# Reshaping a nanobody against a MarR-type protein

Our target is a bacterial protein with a MarR-type helix-turn-helix domain, a fold typical of DNA-binding regulators. The site we examine is a largely nonpolar surface formed by two of its helical stretches.

The target sequence: MPTQEPIGLLVAVVRRRIKQAVSTMVREHDLSPQQFWTLVAIAKHEGVSLRELAELQRMDQPTACRVVAALARRRLVHSGADPADRRRSRLVLTPSGRSLAERLAPIAAAVRSAVEAGLTPSERTAVVAGLRKVIANLENSQVGSAKGSPLPGIDNR

The starting nanobody: QVQLVESGGGLVQAGGSLRLSCAASGFTFPIFLQGWYRQAPGKEREFVAAIVVNDGSTYYADSVKGRFTISRDNAKNTVYLQMNSLKPEDTAVYYCAVHAYRPRGRGGAGAYWGQGTQVTVSS

Computed backbone of the complex, before any changes:
Amino acid sequence: MPTQEPIGLLVAVVRRRIKQAVSTMVREHDLSPQQFWTLVAIAKHEGVSLRELAELQRMDQPTACRVVAALARRRLVHSGADPADRRRSRLVLTPSGRSLAERLAPIAAAVRSAVEAGLTPSERTAVVAGLRKVIANLENSQVGSAKGSPLPGIDNR
Amino acid sequence: QVQLVESGGGLVQAGGSLRLSCAASGFTFPIFLQGWYRQAPGKEREFVAAIVVNDGSTYYADSVKGRFTISRDNAKNTVYLQMNSLKPEDTAVYYCAVHAYRPRGRGGAGAYWGQGTQVTVSS
């Protein structure tokens, strides 16, 4: 009987609801929610390496590699050599990927806005700070170190 | 019944301006995104501009950024697209779109489309 709802339950419910909304909106484009958020992230940070993308998305590198490979098979993303360092590759959108990302960007923004609706600036700051502490606790305990489990919430929307 | 009514299209010379409007009515459930798409002959429908209902933030395709401005009248559920510095490549049918949550069932979000208004930009 939950007289005080645990933080973990609330986070799981938020994650589930965001994934449901996104899944419905991107189904016609044959994207998973994870592929959707990753494509939007690449569009916002064109030129990032795979490692940098994994850090931005808070996912492990094998997962990032798999998601990017799926986008590349659909010819939405490709990697090119970094002109400053040929040992690094840079993720860029194809013309098809750019067109799709433009269509998806307002959807991503609307989801973000709906999630934060009604929060005061101080409430938003407190929620972000609290969730970062929870993430750090899990990473220090090695509970979340085996694989980048999506934390329900903003970054894995 | 849900209804989207576009107006303001027409013929204009390159460099000119037009203002489109789209009035949304009959929505008994929350609208979260309103916007404009366009389709030129032989091309796929493409995104032009959108406004997020909750916070008023705006988004534009790169091809129109700096020339087009989307705005919304909150009281009337009406969006406007001010199109300046028009070019022949802006010639298309412009469609109003609304994204809304439906009142029944699990998680349904749907897009609703107007019939479109023709914009023709001559050289």

Every structure and binding outcome here is computed, and none is measured in an experiment. Numbering runs sequentially along each chain, without an antibody numbering scheme.

At the start, the nanobody's Leu33, Phe47, Ala50 and Tyr59 gather around target Pro106. Its Val52 rests on target Ala109 and Ala110, while its Phe32 and Ala109 reach target Met25. Mutations are always in the nanobody, and each candidate is compared with the template, the best design so far.

## Phe32 to Asn, Tyr59 to Glu, Ala109 to Arg

These mutations are predicted to destabilize the complex severely. All three put polar or charged groups where the template meets nonpolar target residues: Met25, Pro106, Ala109 and Ala110. That mismatch is a plausible cause, but with no reliable pose we cannot single one out.

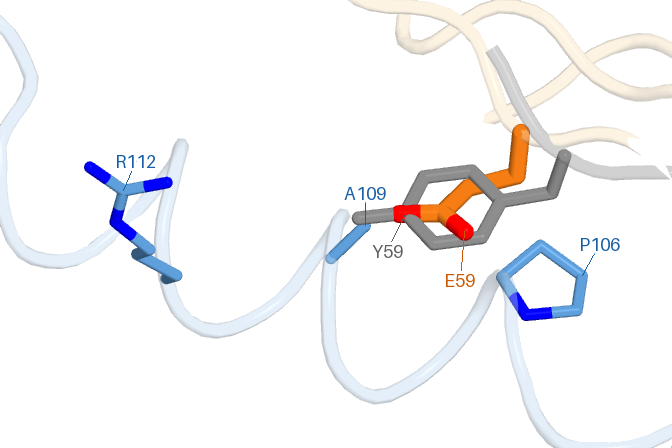
Tyr59 to Glu near target Pro106, Ala109 and Arg112, with the old side chain gray, the new one orange and target residues blue. Dashes in these pictures mark polar contacts in a single prediction; only those that persist from model to model count as bonds in the text.

## Arg104 to Gly, Ala109 to Phe

Here the prediction is a more stable complex. Position 104 has no lasting contact before or after. At 109, alanine reached only target Met25, whereas the ring also covers Ala21, Ala110, Val111 and Ala114. The nanobody's Phe32 moves toward target Ala114, and its Asn54 gains a hydrogen bond to the backbone of target Ser113. Burying more nonpolar surface probably helps, though the mutations are not separated. This candidate becomes the template.

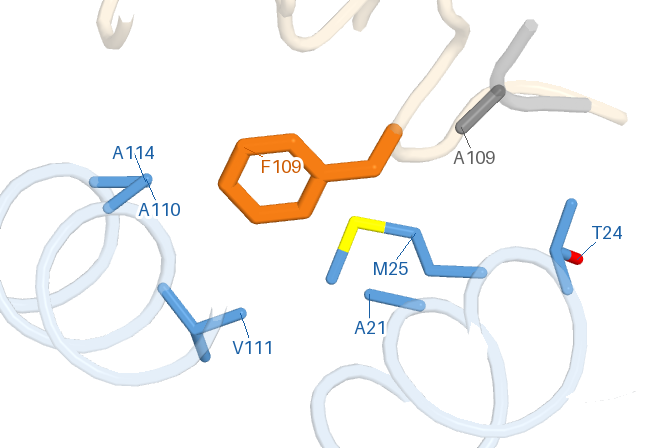
Ala109 to Phe among target Ala21, Met25, Ala110, Val111 and Ala114.

## Leu33 to Ile, Gly104 to Ser

This pair is predicted to destabilize the complex. Isoleucine keeps leucine's contacts with target Pro106 and Ala110, and Ser104 finds no steady partner, but the nanobody's Asn54 loses its hydrogen bond. Branching closer to the backbone at 33 may alter the fit, although the contacts explain little.

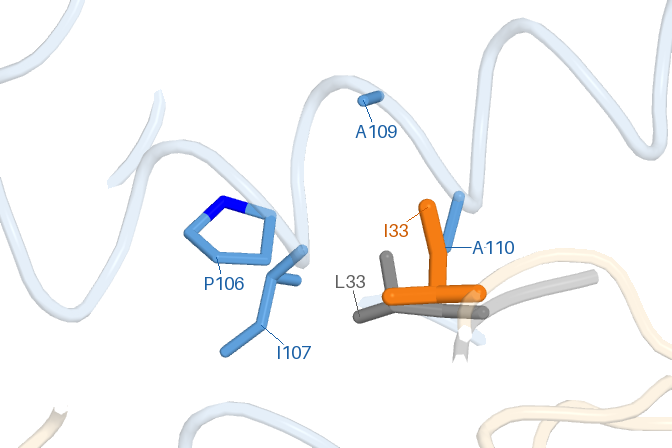
Leu33 to Ile beside target Pro106, Ile107, Ala109 and Ala110.

## Phe32 to Leu, Leu33 to Ile, Tyr59 to Arg

A large loss of stability is predicted, and no pose can be trusted. In the template, Phe32 touches target Ser113 and Ala114, Leu33 touches Pro106 and Ala110, and Tyr59 lies across Ala105, Pro106 and Ala109. A flexible, charged arginine seems a poor substitute for that ring, but any of the three may contribute.

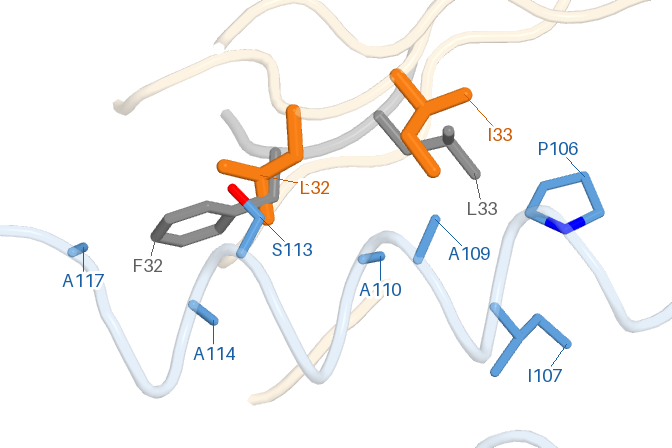
Leu33 to Ile and Phe32 to Leu near target Pro106, Ala110, Ser113 and Ala114.

## Val52 to Ala, Tyr59 to Asp

Together these are predicted to destabilize the complex sharply, leaving its arrangement uncertain. Val52 only grazes target Ala109 and Ser113 in this template, so suspicion falls on position 59. A short, charged aspartate is unlikely to cover target Ala105, Pro106 and Ala109 as tyrosine does.

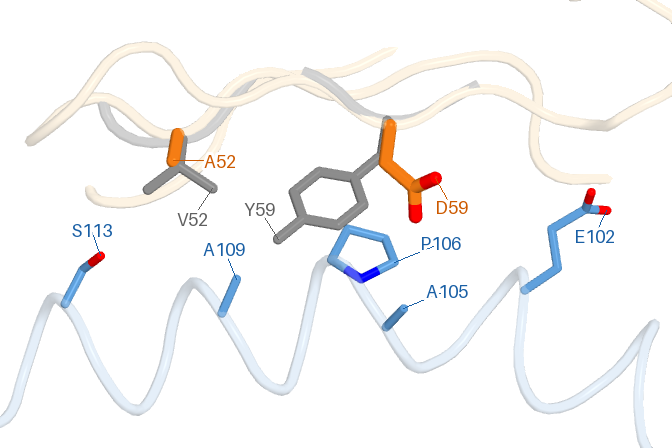
Tyr59 to Asp and Val52 to Ala, overlaid on the earlier pose, near target Ala105, Pro106, Ala109 and Ser113.

## His99 to Tyr, Gly107 to Arg, Phe109 to Ser

This trio is predicted to stabilize the complex. Notice the trade: Phe109's broad packing disappears, and serine just brushes target Thr24. But Tyr99 now lies against target Met25 and Ile107, where histidine had no steady contact. Arg107, like the glycine before it, has no regular partner.

The nanobody's Leu33 also reaches target Ile107, its Phe32 regains target Ala110, and its Arg45 forms a backbone hydrogen bond with target Arg103. One reading is that the Met25 patch can be covered from either 99 or 109. All three mutations enter the template.

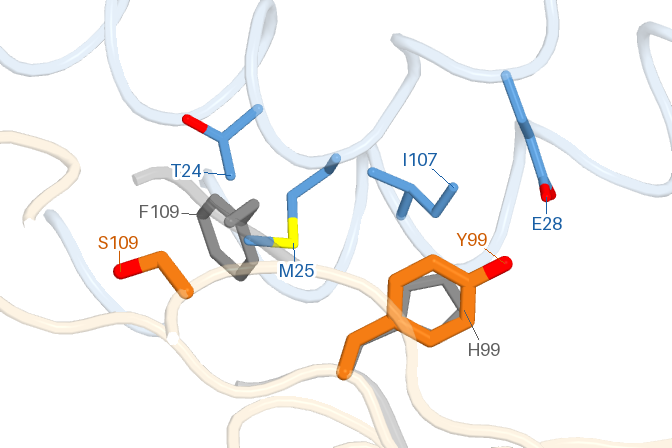
Phe109 to Ser and His99 to Tyr, with the old nanobody overlaid on the new pose, near target Thr24, Met25 and Ile107.

## Tyr99 to Gln, Ser109 to Thr

The complex is predicted to be less stable with these changes. Gln99 keeps target Met25 but loses Ile107, while Thr109 sits more closely against target Thr24. The closer contact apparently does not make up for exchanging a broad ring for a polar amide.

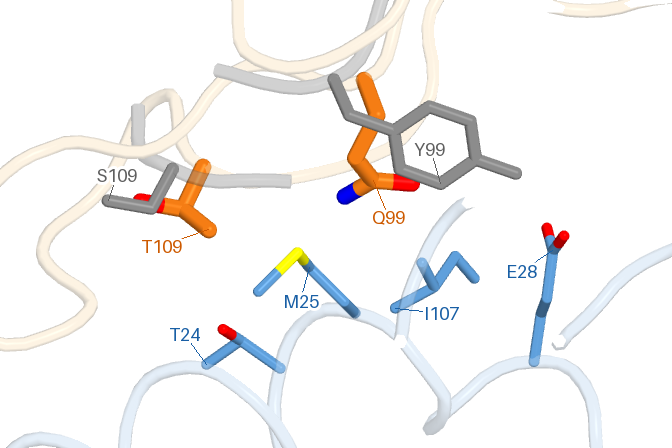
Tyr99 to Gln and Ser109 to Thr near target Thr24, Met25 and Ile107.

## Asn54 to Gln, Gly104 to Asn

These two are predicted to destabilize the complex. Asn54 hydrogen-bonds to the backbone of target Ser113, and glutamine still bonds to that residue. Gly104 skims target Arg17 and Gln20, while asparagine adds a hydrogen bond to Arg17. The contacts do not account for the loss, but remember that an exposed hydrogen bond competes with water and may be worth little.

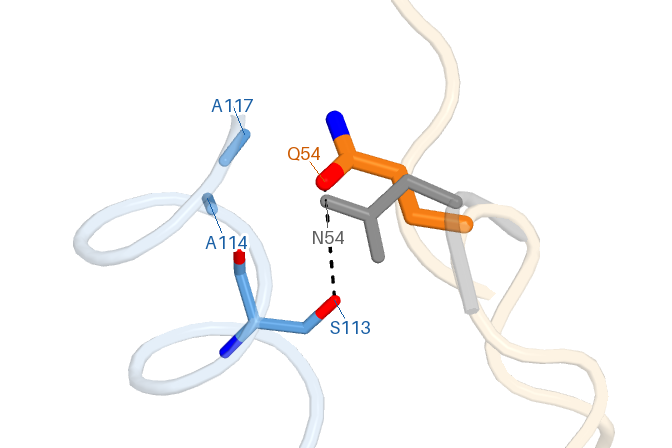
Asn54 to Gln beside target Ser113, Ala114 and Ala117.

## Ala50 to Asp, Tyr101 to Leu, Gly105 to Gln

The predicted destabilization is severe, and the nanobody cannot be placed with confidence. Aspartate brings a charge to where Ala50 meets target Pro106. Leucine removes the ring lying on target Ala21 and Met25, and glutamine adds bulk where Gly105 passes target Thr24. Burying the charge could be costly, but we cannot divide the blame.

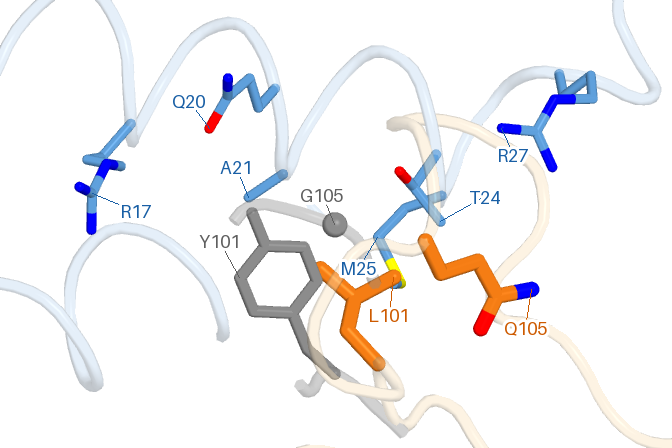
Tyr101 to Leu and Gly105 to Gln, overlaid on the earlier pose, near target Ala21, Thr24 and Met25.

## Leu33 to Phe, Tyr99 to Trp, Tyr101 to Ile

This combination is predicted to destabilize the complex greatly, and yields no dependable pose. Leu33 and Tyr99 both touch target Ile107 in the template, so enlarging both may crowd them. Position 101 also loses its ring against target Ala21 and Met25. Keeping side chains hydrophobic is evidently not enough.

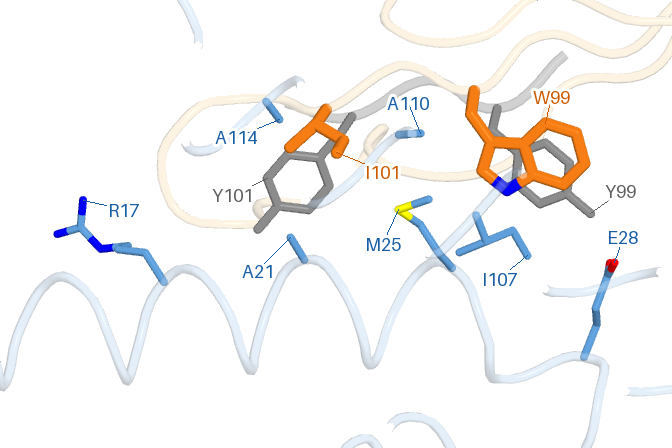
Tyr99 to Trp and Tyr101 to Ile near target Ala21, Met25 and Ile107.

## Phe32 to Tyr, Val52 to Pro

Predicted stability falls with this pair. Position 32 moves from target Ala110 to Met25 and Ala114, and Pro52 keeps valine's contacts with target Ala109 and Ala110. The nanobody's Asp55 gains a salt bridge to target Arg112, but its Tyr99 leaves target Ile107 and its Arg45 loses the bond to target Arg103. Those losses may outweigh the gains.

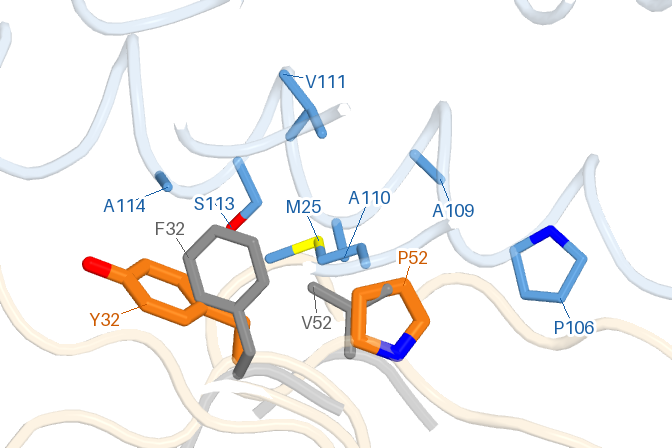
Val52 to Pro and Phe32 to Tyr near target Met25, Ala109, Ala110 and Ala114.

## Phe32 to Leu, Ala111 to Ile

With this pair, the complex is predicted to gain stability. Leu32 trades target Ala110 for Met25 and Ala114, and Ile111 lightly touches target Glu28, where alanine had no steady contact. The nanobody's Tyr59 adds target Ala105, and its Tyr101 adds target Thr24.

Tyr32 reached the same partners as leucine, so side-chain shape or the accompanying mutation may make the difference. Leu32's earlier poor showing came in another template, alongside Ile33 and Arg59. We carry both mutations forward.

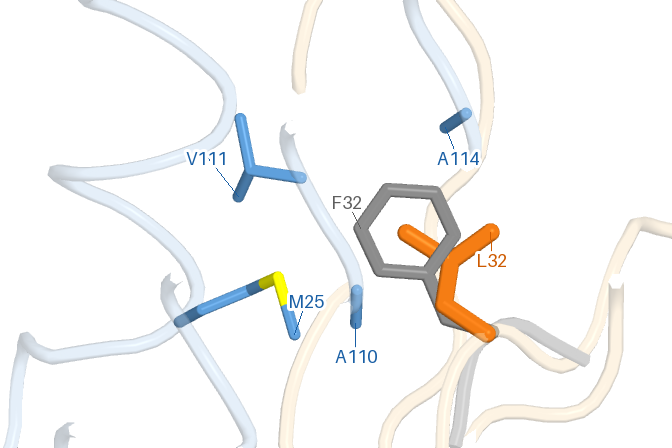
Phe32 to Leu beside target Met25, Ala110, Val111 and Ala114.

## Arg102 to Tyr, Gly110 to Ala

Predicted stability is essentially unchanged. Neither residue at 102 engages the target steadily. Glycine at 110 hardly reaches target Thr24, while alanine packs against Thr24 and Met25. The extra contact brings no evident benefit, and the template stays.

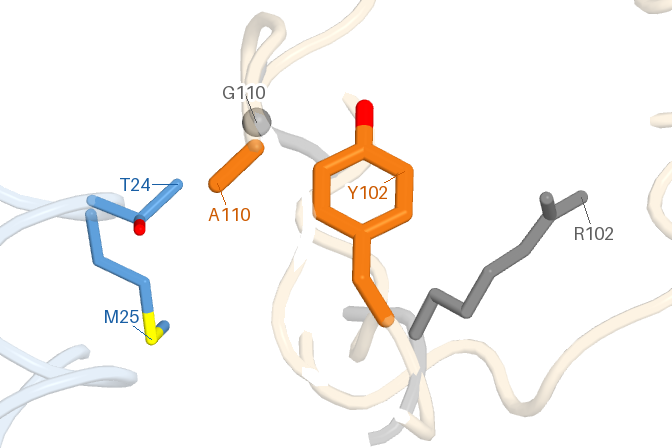
Gly110 to Ala and Arg102 to Tyr, with target Thr24 and Met25.

## Leu33 to Gly, Tyr101 to Phe

These mutations are predicted to destabilize the complex strongly. Glycine gives up all of leucine's packing on target Pro106, Ile107 and Ala110. Phe101 retains target Ala21 but loses Gln20 and Thr24. The nanobody's Tyr59 also leaves target Pro106, and its Tyr99 shifts from target Met25 toward Pro106. A hole at the center of the interface is the likeliest explanation, though the missing hydroxyl may matter too.

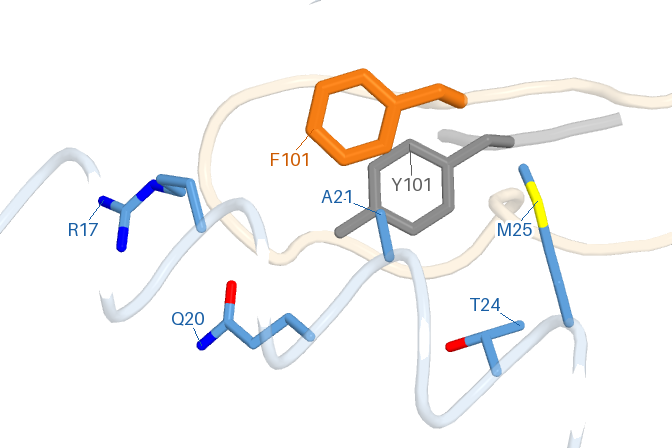
Tyr101 to Phe near target Gln20, Ala21 and Thr24.

## Ala50 to Phe, Tyr99 to Ile

The prediction is a destabilized complex, with a shifted pose. Phe50 still touches target Pro106, while Ile99 keeps target Ile107 but swaps Met25 for Pro106 and Ala110. The nanobody's Leu33 loses target Ile107, and its Phe47 loses target Glu102 and Arg103. Despite new contacts elsewhere, the bulk at 50 may be pushing the nanobody out of its seat.

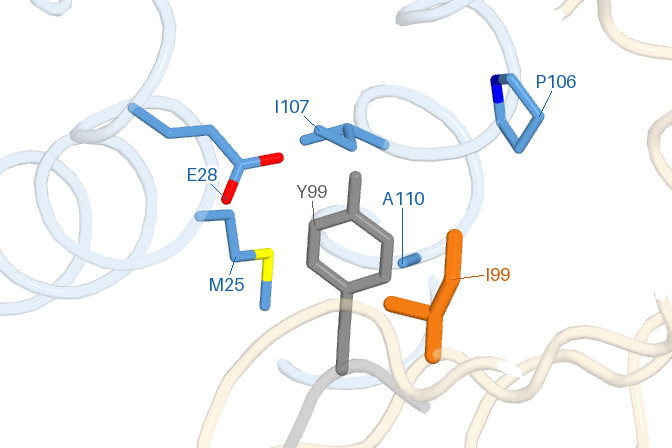
Tyr99 to Ile near target Met25, Pro106, Ile107 and Ala110.

## Pro30 to Ile, Gln34 to Met, Gly110 to Ala

This set is predicted to lower the complex's stability. Positions 30 and 34 have no steady contact in either form. The nanobody's Ala110 again meets target Thr24 and Met25, while its Tyr101 loses Thr24. Since that alanine also appeared in a neutral candidate, an indirect effect on the shape of CDR1, the first binding loop, is plausible.

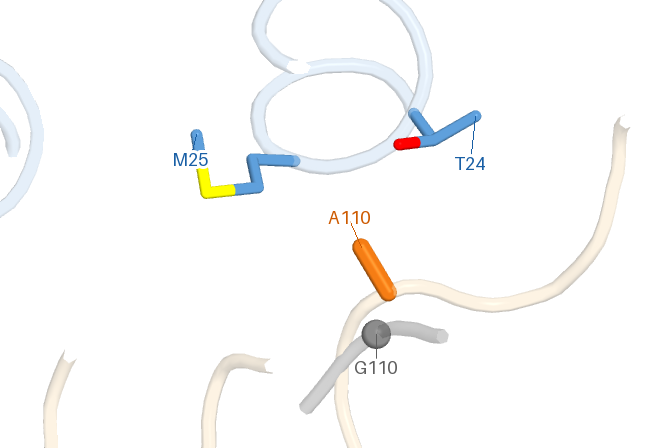
Gly110 to Ala beside target Thr24 and Met25.

## Val52 to Ile, Tyr101 to Thr

Destabilization is predicted for this pair. Ile52 keeps target Ala109 and Ala110, but Thr101 holds only target Ala21, losing Gln20 and Thr24. The nanobody's Ala50 leaves target Pro106, and its Tyr59 leaves target Ala105. New backbone hydrogen bonds to target Ala21 and Thr24 seem unable to repay the lost packing.

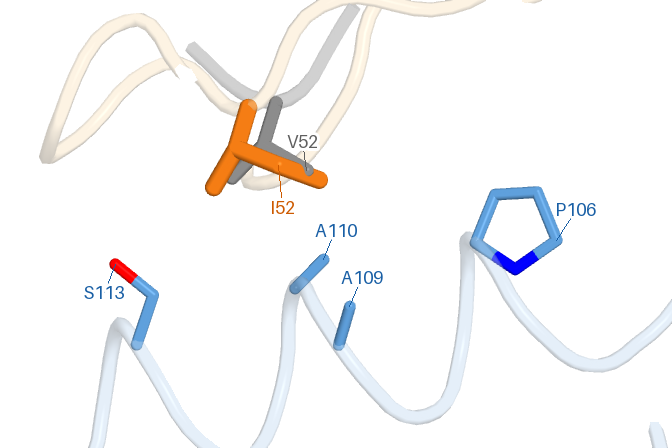
Val52 to Ile near target Pro106, Ala109, Ala110 and Ser113.

## Leu33 to Pro, Ala50 to Leu

These changes are predicted to destabilize the complex heavily, and no credible pose emerges. Both original residues touch target Pro106. Proline shortens the reach of position 33 and constrains its backbone, while leucine enlarges position 50, so either could spoil the fit.

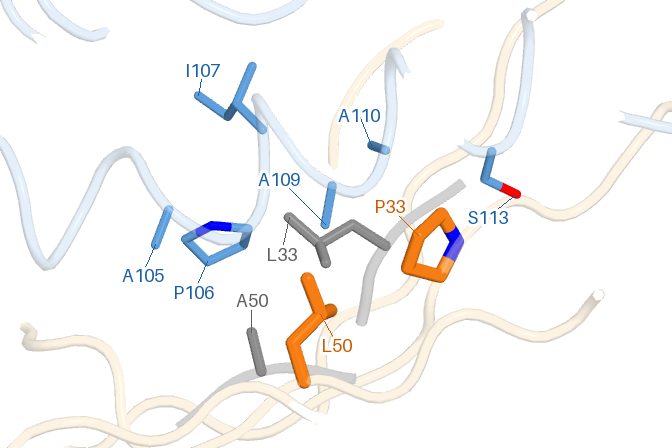
Leu33 to Pro and Ala50 to Leu around target Pro106, Ile107, Ala109 and Ala110.

## The resulting nanobody

The best design is the template established by Phe32 to Leu and Ala111 to Ile. It also carries His99 to Tyr, Arg104 to Gly, Gly107 to Arg and Ala109 to Ser. It is predicted to form a far more stable complex than the starting nanobody, with moderate confidence in the interface.

Its sequence: QVQLVESGGGLVQAGGSLRLSCAASGFTFPILLQGWYRQAPGKEREFVAAIVVNDGSTYYADSVKGRFTISRDNAKNTVYLQMNSLKPEDTAVYYCAVYAYRPGGRRGSGIYWGQGTQVTVSS

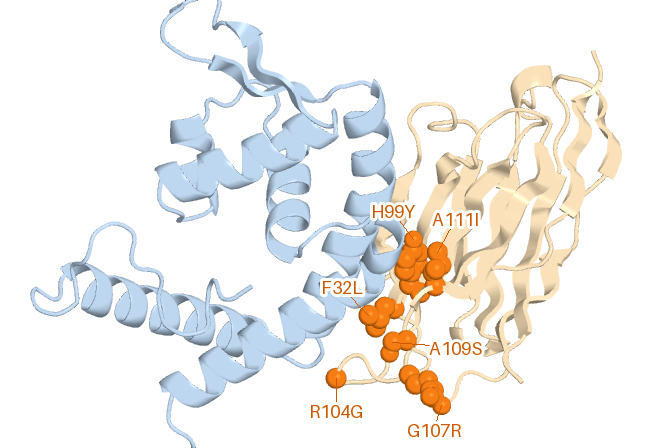
The final complex, with the target pale blue, the nanobody pale orange and side chains that differ from the start as orange spheres.

## What this target wants

The predictions favor close nonpolar packing around target Pro106. On the nanobody, that means leucine at 33, a small alanine at 50, valine at 52 and tyrosine at 59. Framework residues Tyr37, Arg45 and Phe47 extend the interface to target Arg103.

They also favor covering the target's other helix. The nanobody's Tyr99 bridges target Met25 and Ile107, its Leu32 joins Met25 to Ala114, and its Tyr101 lies along Gln20, Ala21 and Thr24. With Tyr99 present, a small serine suffices at nanobody position 109.

The predictions argue against charge at nanobody positions 50 and 59, bulk at 50, and replacing Leu33, Tyr99 or Tyr101. Because mutations came in groups, each of these preferences is an inference. Across the candidates, preserving the central packing appears to count for more than adding a hydrogen bond or salt bridge at the rim.